# Mutating a nanobody against a pectinesterase inhibitor domain

A helical surface that mixes exposed hydrocarbon with charge poses an awkward problem: a binder must cover the greasy side chains without leaving nearby charges cut off from both water and partners. The site on this pectinesterase inhibitor domain-containing protein from Thalictrum thalictroides was such a surface, with leucine, methionine and alanine lying among acidic and basic residues.

Target sequence: MLESAANIQEQLNSCLDSYLMLVADGYHANEAFNKKDYTGMLVNGQAISAGATKCEDVFKASPSPSYLTDRNLKMAILGQMIATMSTKFN

Starting binder, a 122-residue nanobody: QVQLVESGGGLVQAGASLRLSCAASGSTFNNDHDRVGWYRQAPGKQRELVAAILNFRDTINYADSVKGRFTISRDRAKNMVYLQMNSLKPEDTAVYYCNFIERTGPRYTDSWGQGTQVTVSS

Here is the predicted structure of the unmutated complex.
Amino acid sequence: MLESAANIQEQLNSCLDSYLMLVADGYHANEAFNKKDYTGMLVNGQAISAGATKCEDVFKASPSPSYLTDRNLKMAILGQMIATMSTKFN
Amino acid sequence: QVQLVESGGGLVQAGASLRLSCAASGSTFNNDHDRVGWYRQAPGKQRELVAAILNFRDTINYADSVKGRFTISRDRAKNMVYLQMNSLKPEDTAVYYCNFIERTGPRYTDSWGQGTQVTVSS
Repeated sequence: MLESAANIQEQLNSCLDSYLMLVADGYHANEAFNKKDYTGMLVNGQAISAGATKCEDVFKASPSPSYLTDRNLKMAILGQMIATMSTKFN
Repeated sequence: QVQLVESGGGLVQAGASLRLSCAASGSTFNNDHDRVGWYRQAPGKQRELVAAILNFRDTINYADSVKGRFTISRDRAKNMVYLQMNSLKPEDTAVYYCNFIERTGPRYTDSWGQGTQVTVSS
């Protein structure tokens, strides 16, 4: 019980780190869009999806997917949508 | 290639302070997506995040177990990262690793140092 709670906290801290980085990715995707830099928009959208997947992969080594799995899926889809939209403007 | 070398570890009594240093080379760490940090691994335990600085808005993140006792900082001109560890406890005993994450295109890549031992006796 206590060891399991400590492992979950460590996993959540690692995912927080991943989510802080994808906030930067989102900011830069928006900046790229505003500057009509669609290659930059594509790269940042793909990075959002990669970061969400990295967080979800942290939980695959442990039976705790229910904590963040839905959020990670939504973030991965959002990153893919940004990447797809960038190709529509080229 | 990024290379990271930690120093400053040692054996100290509970309540003491230590300052860890990490010398980095092979990258300028100029991108907003670049992130530097400290991890630790105690015997029989998994490696855990201790503290990190993300260049984007100089965002700092600490593990709950070290908040208020540890401070991460960096000197960009010297390409150095520091961890000031105050009020050390026996449970802080671990190998401390410097870590750098950089983004190339959409891909994140981790680089790690060899680690420095910190031992806190009661």

All structures and outcomes described here were computed, and none was measured in an experiment. Each step mutated the best design so far, called the template, and was judged against it.

At the start, binder L54, I101 and Y108 surrounded target M21. Binder R35 and R103 formed salt bridges with target D17 and D25, respectively, while D32 and H33 of the binder's CDR1 loop met target H28.

## Step 1: F56L

The predicted binding outcome for F56L, compared with the template, was a loss. In CDR2, binder F56 had rested against target A24 and Y27, whereas the leucine variant could not be placed reliably. Leucine is hydrophobic too, but may have lacked the ring's breadth and reach. F56 stayed.

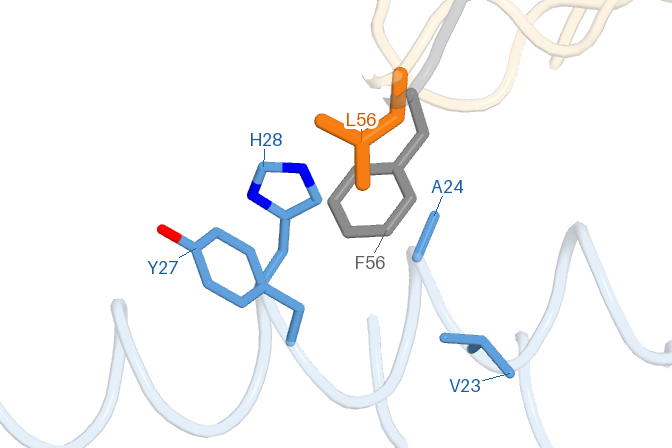
F56L laid onto the earlier pose, with the old side chain gray, the new one orange, and target V23, A24, Y27 and H28 blue. Dashes in these pictures mark polar contacts in a single prediction; a bond that most other predictions lack is treated as absent in the text.

## Step 2: I101K

The binder bearing I101K was predicted to stick far better than the template. In CDR3, lysine kept the contact that isoleucine had made with target M21, although its charge came close to target K54. Its long chain could plausibly cover methionine while offering an amine toward nearby target D17, but no new salt bridge appeared at this stage. This design became the template.

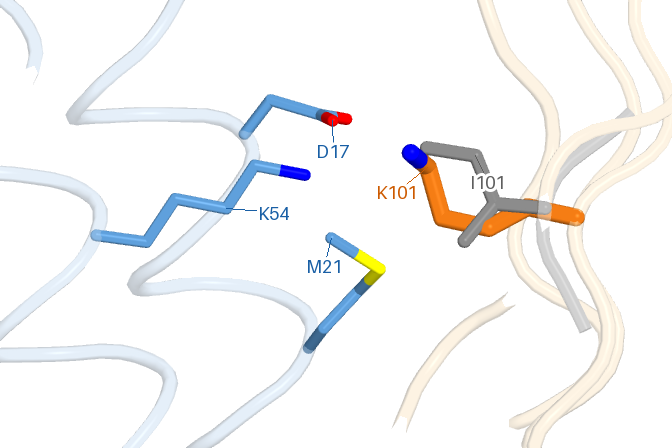
I101K with target D17, M21 and K54.

## Step 3: D34Q

With D34Q applied, binding was expected to strengthen. Neither residue at this CDR1 position touched the target consistently. Elsewhere, binder H33 and F56 lost packing against target D25 and V23, respectively, and binder Y108 lost its hydrogen bond to D25. The contacts therefore did not explain the gain, though shedding negative charge may have suited a site bearing acids. D34Q was carried forward.

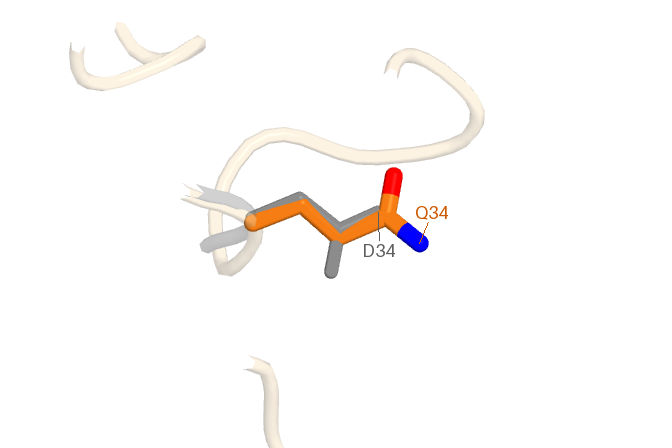
D34Q, with no target residue close enough to draw.

## Step 4: D32N, R103G and Y108H

D32N, R103G and Y108H together made what was predicted to be a far poorer binder. Binder D32 had hydrogen-bonded to target H28, binder R103 had engaged target D25, N44 and A47, and binder Y108 had leaned on target M21. The variant had no dependable binding geometry and was dropped. Losing the arginine's salt bridge was a plausible cost, but no single mutation could be blamed.

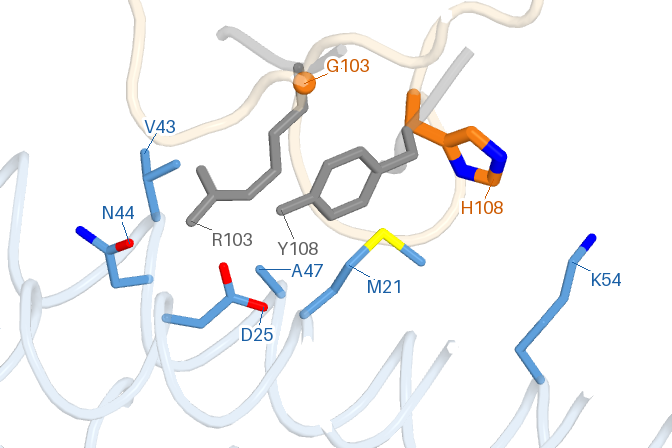
R103G and Y108H laid onto the earlier pose, near target M21, D25, N44 and A47.

## Step 5: R35K

R35K was predicted to be strongly affinity-reducing. Lysine preserved the salt bridge from CDR1 to target D17, but the binder shifted. Binder H33 left target H28 and binder E48 left target E10, while new contacts included binder L54 against target L20. Keeping the charge was apparently not enough to keep the arrangement, and the template retained R35.

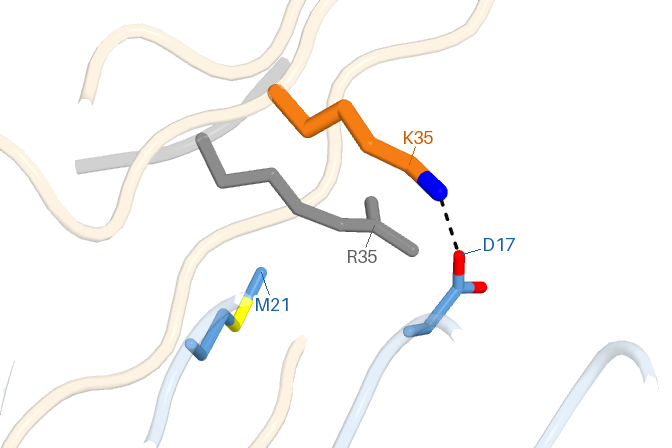
R35K with target D17 and M21.

## Step 6: R103E

The computed outcome for R103E was a large loss. Binder R103 had paired with target D25, hydrogen-bonded to target N44 and lain against target A47. Glutamate would face the aspartate with a like charge and could not donate that hydrogen bond, which may explain why no convincing complex emerged. The mutation was discarded.

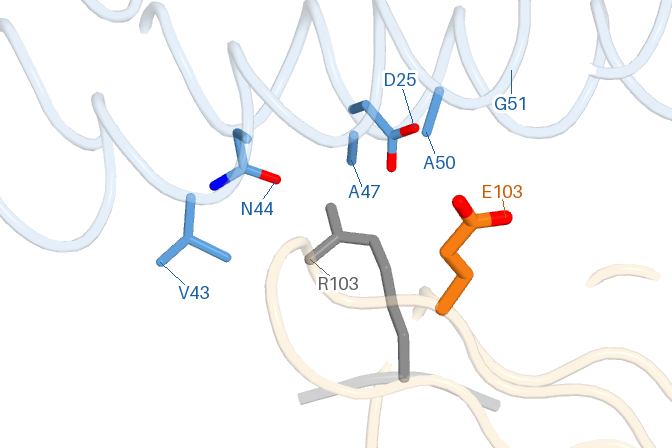
R103E laid onto the earlier pose, near target D25, N44 and A47.

## Step 7: N31D

The binder carrying N31D was modelled as holding on less well than the template. Neither side chain at this CDR1 position made a lasting target contact, and binder H33 and F56 actually regained packing, so the contacts offered no explanation. Added negative charge may have been unfavorable, mirroring D34Q. N31 was kept.

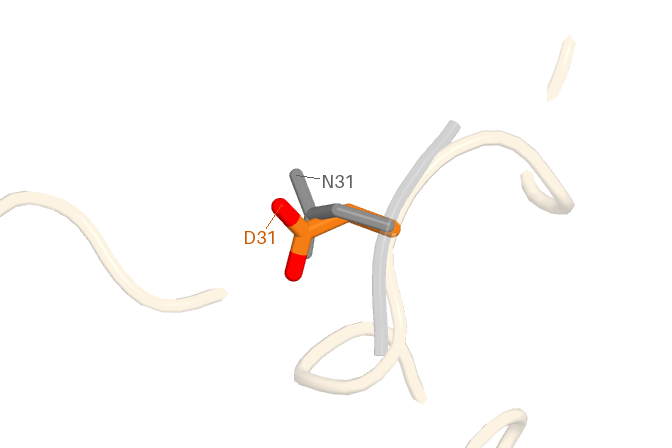
N31D, with no target residue within drawing range.

## Step 8: A52P

When A52P was introduced, binding was predicted to weaken. Both residues at this CDR2 position only grazed target D17. Binder L54 replaced binder T59 against target L20, and binder Y108 recovered its hydrogen bond to target D25. These exchanges gave no clear cause, although proline's constrained backbone might have distorted the loop. The template was unchanged.

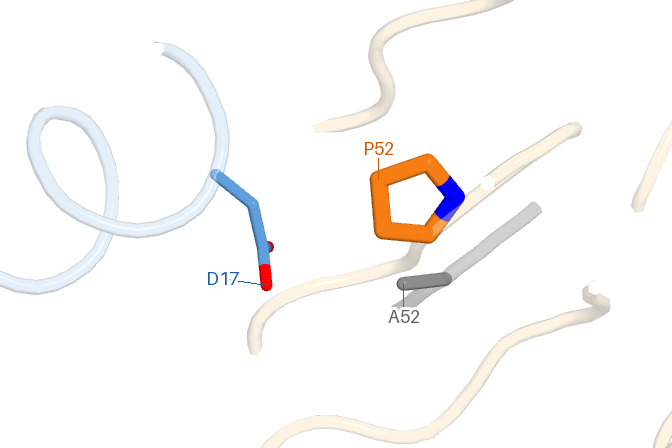
A52P beside target D17.

## Step 9: R35W

R35W gave a far poorer binder than the template in the prediction. Tryptophan could not replace the salt bridge from binder R35 to target D17, and the variant's position on the target was uncertain. Both lost charge and added bulk may have contributed. It was set aside.

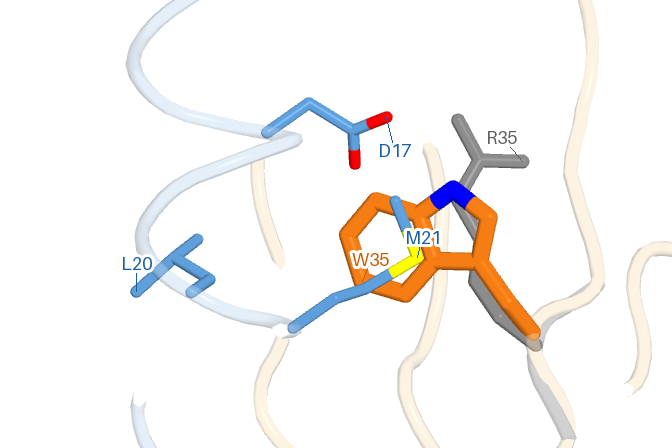
R35W laid onto the earlier pose, near target D17, L20 and M21.

## Step 10: F56K

F56K was computed to reduce affinity sharply. It replaced the binder ring lying on target A24 and Y27 with a flexible, charged chain, and no reliable pose was found. Taken with F56L, this suggested that the patch preferred a broad aromatic surface. F56 again stayed.

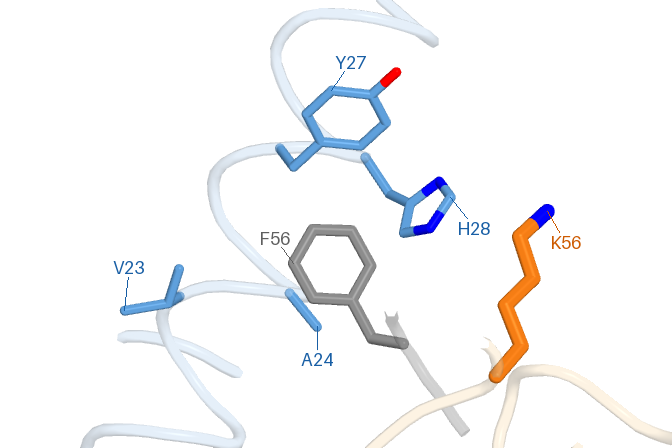
F56K laid onto the earlier pose, near target V23, A24, Y27 and H28.

## Step 11: R35K, L54Y and R107Y

The predicted outcome for R35K, L54Y and R107Y together was a gain. In CDR2, L54 had touched target M21, whereas Y54 spread over target D17, L20 and M21 and hydrogen-bonded to D17. Binder K35 kept the D17 salt bridge and also reached M21. In CDR3, Y107 settled against target A50, which arginine had only brushed. Binder L49 gained a backbone hydrogen bond to target E10, while binder T59 and N61 released target L20.

Tyrosine's ring and hydroxyl seemed well matched to a hydrophobic patch beside an acid, but the credit could not be divided. Since R35K alone had fared badly, either its effect depended on its neighbors or the other mutations outweighed it. All three entered the template.

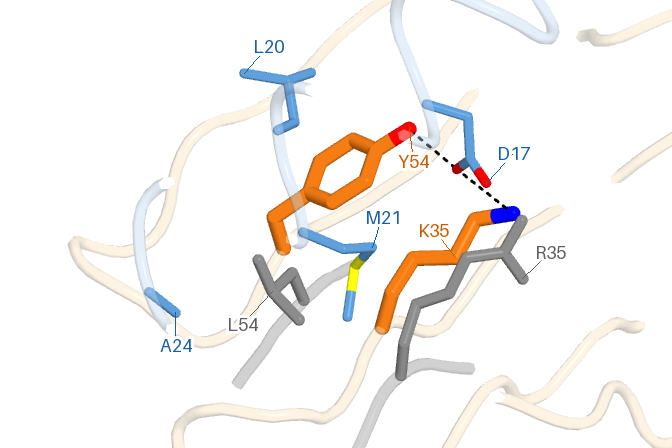
L54Y and R35K with target D17, L20, M21 and A24.

## Step 12: Y108R

The binder bearing Y108R was expected to stick less well than the new template. There, binder Y108 lay against target M21 and D25 and once more hydrogen-bonded to D25. Arginine merely skimmed target A47 and A50, and binder K101 lost both its M21 contact and the salt bridge it had by then formed with target D17. Extra positive charge was evidently not helpful everywhere, and Y108 remained.

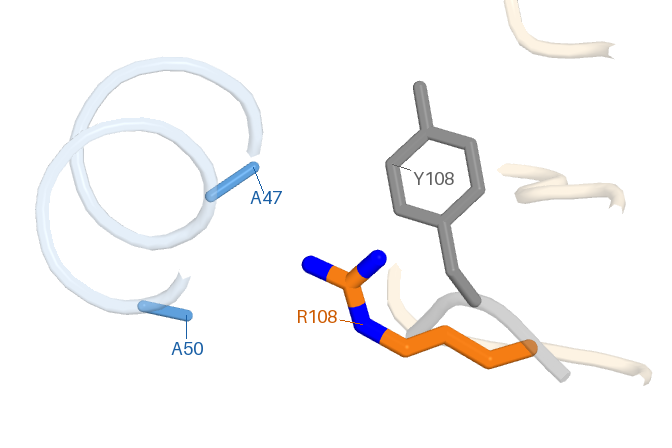
Y108R near target A47 and A50, with the old binder laid onto the new pose.

## Step 13: P106N

With P106N, the modelled hold on the target weakened greatly. In CDR3, proline had nestled against target V43, Q46 and A47, but asparagine hardly reached target A47 and A50. CDR1 was affected too, as binder D32 lost packing against target H28, and binder H33 against target A24 and D25. A small polar side chain probably suited this largely nonpolar patch poorly. Proline was retained.

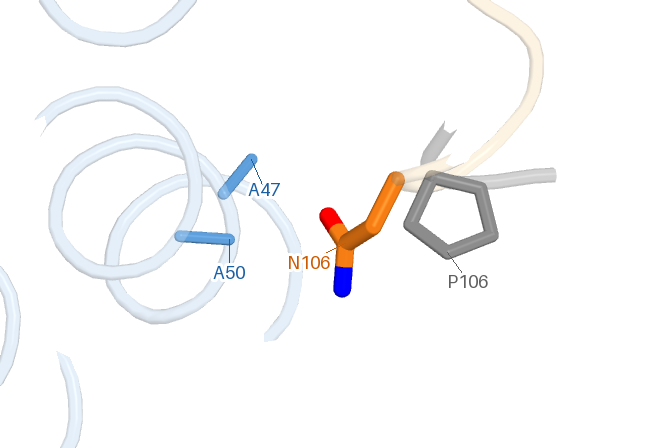
P106N near target A47 and A50, with the old binder laid onto the new pose.

## Step 14: P106L

P106L yielded a predicted poorer binder than the template. Leucine made contact with target A47 and A50 but gave up target V43 and Q46, and the same CDR1 packing disappeared. Hydrophobicity alone seemed unable to replace proline's fit, so the mutation was not kept.

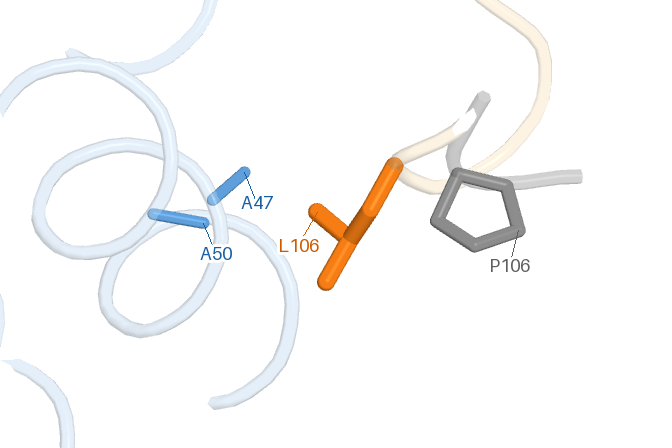
P106L near target A47 and A50, with the old binder laid onto the new pose.

## Step 15: Y108F

Y108F was strongly affinity-reducing in the prediction. The binder's ring still touched target M21, but without the hydroxyl it lost the hydrogen bond to target D25 and met target K54 instead. Binder D32 and H33 again lost packing. The hydroxyl probably helped to position this template, even though an earlier design had improved while losing that bond. Tyrosine stayed.

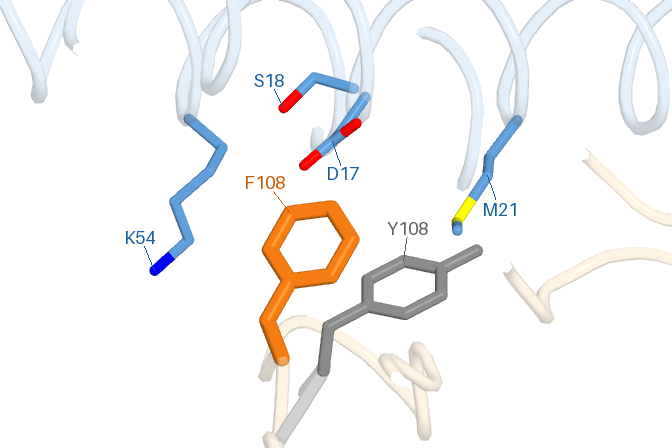
Y108F near target D17, S18, M21 and K54, with the old binder laid onto the new pose.

## Step 16: P106F

Against the template, the computed result for P106F was a loss. Phenylalanine covered target Q46, A47 and A50 but missed target V43. Binder H33 moved from target A24 and D25 onto target M21, as it had with asparagine and leucine, suggesting that the cost extended beyond CDR3. The variant was dropped.

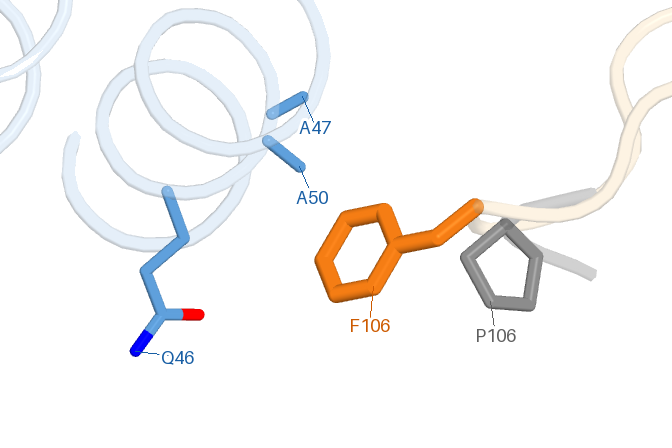
P106F near target Q46, A47 and A50, with the old binder laid onto the new pose.

## Step 17: P106Y

The binder with P106Y was predicted to stick about as well as the template. Tyrosine kept contact with target Q46 and A47 but not V43, and binder Y107 left target A50. Unlike the other replacements for proline, it spared the CDR1 contacts, which may explain why it was tolerated. With no clear gain, P106 remained.

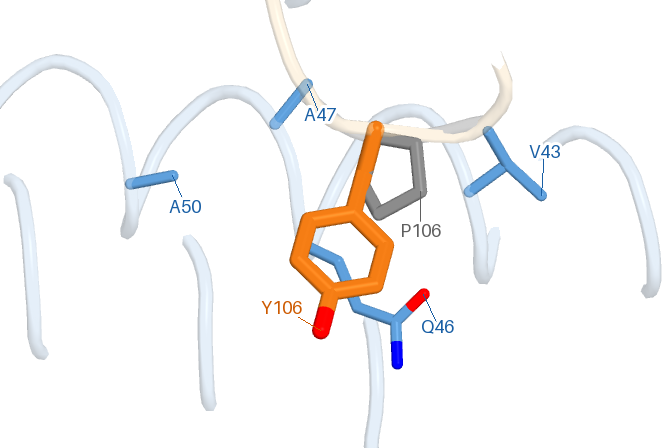
P106Y with target V43, Q46, A47 and A50.

## Step 18: Y54W

When Y54W was applied, binding was expected to weaken severely. Binder Y54 had covered target L20 and M21 while hydrogen-bonding to target D17, but the tryptophan variant found no well-defined placement. Its larger ring lacks the hydroxyl and may also have crowded the site. Y54 was kept.

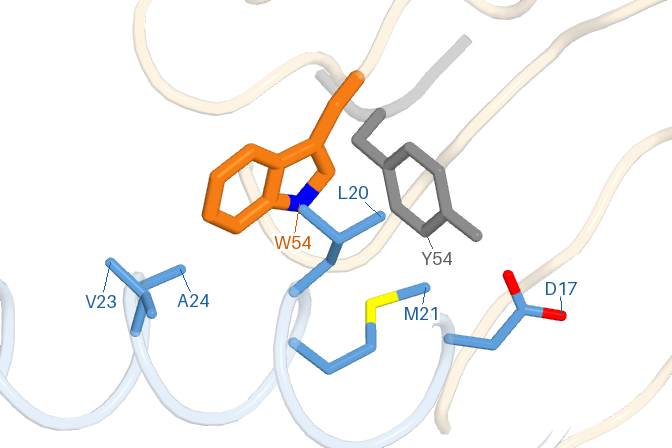
Y54W with target D17, L20, M21, V23 and A24.

## The resulting design

The best design came from step 11 and carried D34Q, R35K, L54Y, I101K and R107Y. It was predicted to bind far better than the starting nanobody, with a confidently modelled interface.

Final sequence: QVQLVESGGGLVQAGASLRLSCAASGSTFNNDHQKVGWYRQAPGKQRELVAAIYNFRDTINYADSVKGRFTISRDRAKNMVYLQMNSLKPEDTAVYYCNFKERTGPYYTDSWGQGTQVTVSS

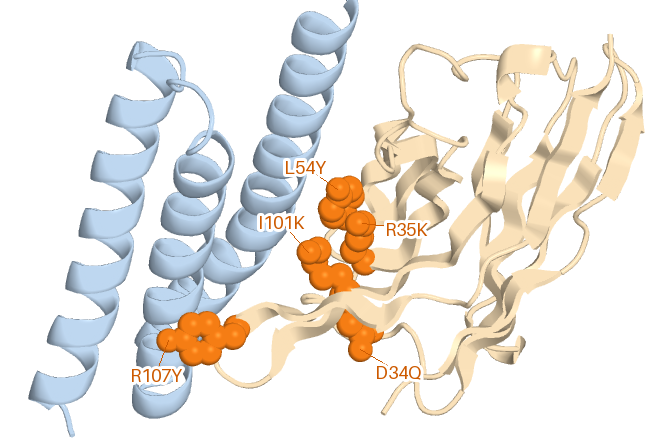
The whole final complex, with the target pale blue, the binder pale orange and the side chains that differ from the start as orange spheres.

## What this target wants from a binder

The predictions favored side chains that covered target M21 while also satisfying a neighboring acid. Binder K35, K101 and Y54 did this at target D17, although K35 and Y54 were favored only in combination with Y107. Binder Y108 did it at target D25, alongside the salt bridge from binder R103.

Around that center, the preferred design had aromatic F56 against target V23, A24 and Y27, and proline at binder position 106 against target V43, Q46 and A47, with tyrosine a tolerated alternative. Binder D32 and H33 supplied hydrogen bonds to target H28 and D25, and neutral amides fared better than aspartate at binder positions 31 and 34.

In the binder, the predictions argued against an acid at 103, tryptophan at 35 or 54, proline at 52, loss of the ring at 56, and asparagine, leucine or phenylalanine at 106. Even conservative swaps called for caution, since Y108F and R35K on its own both brought large predicted losses.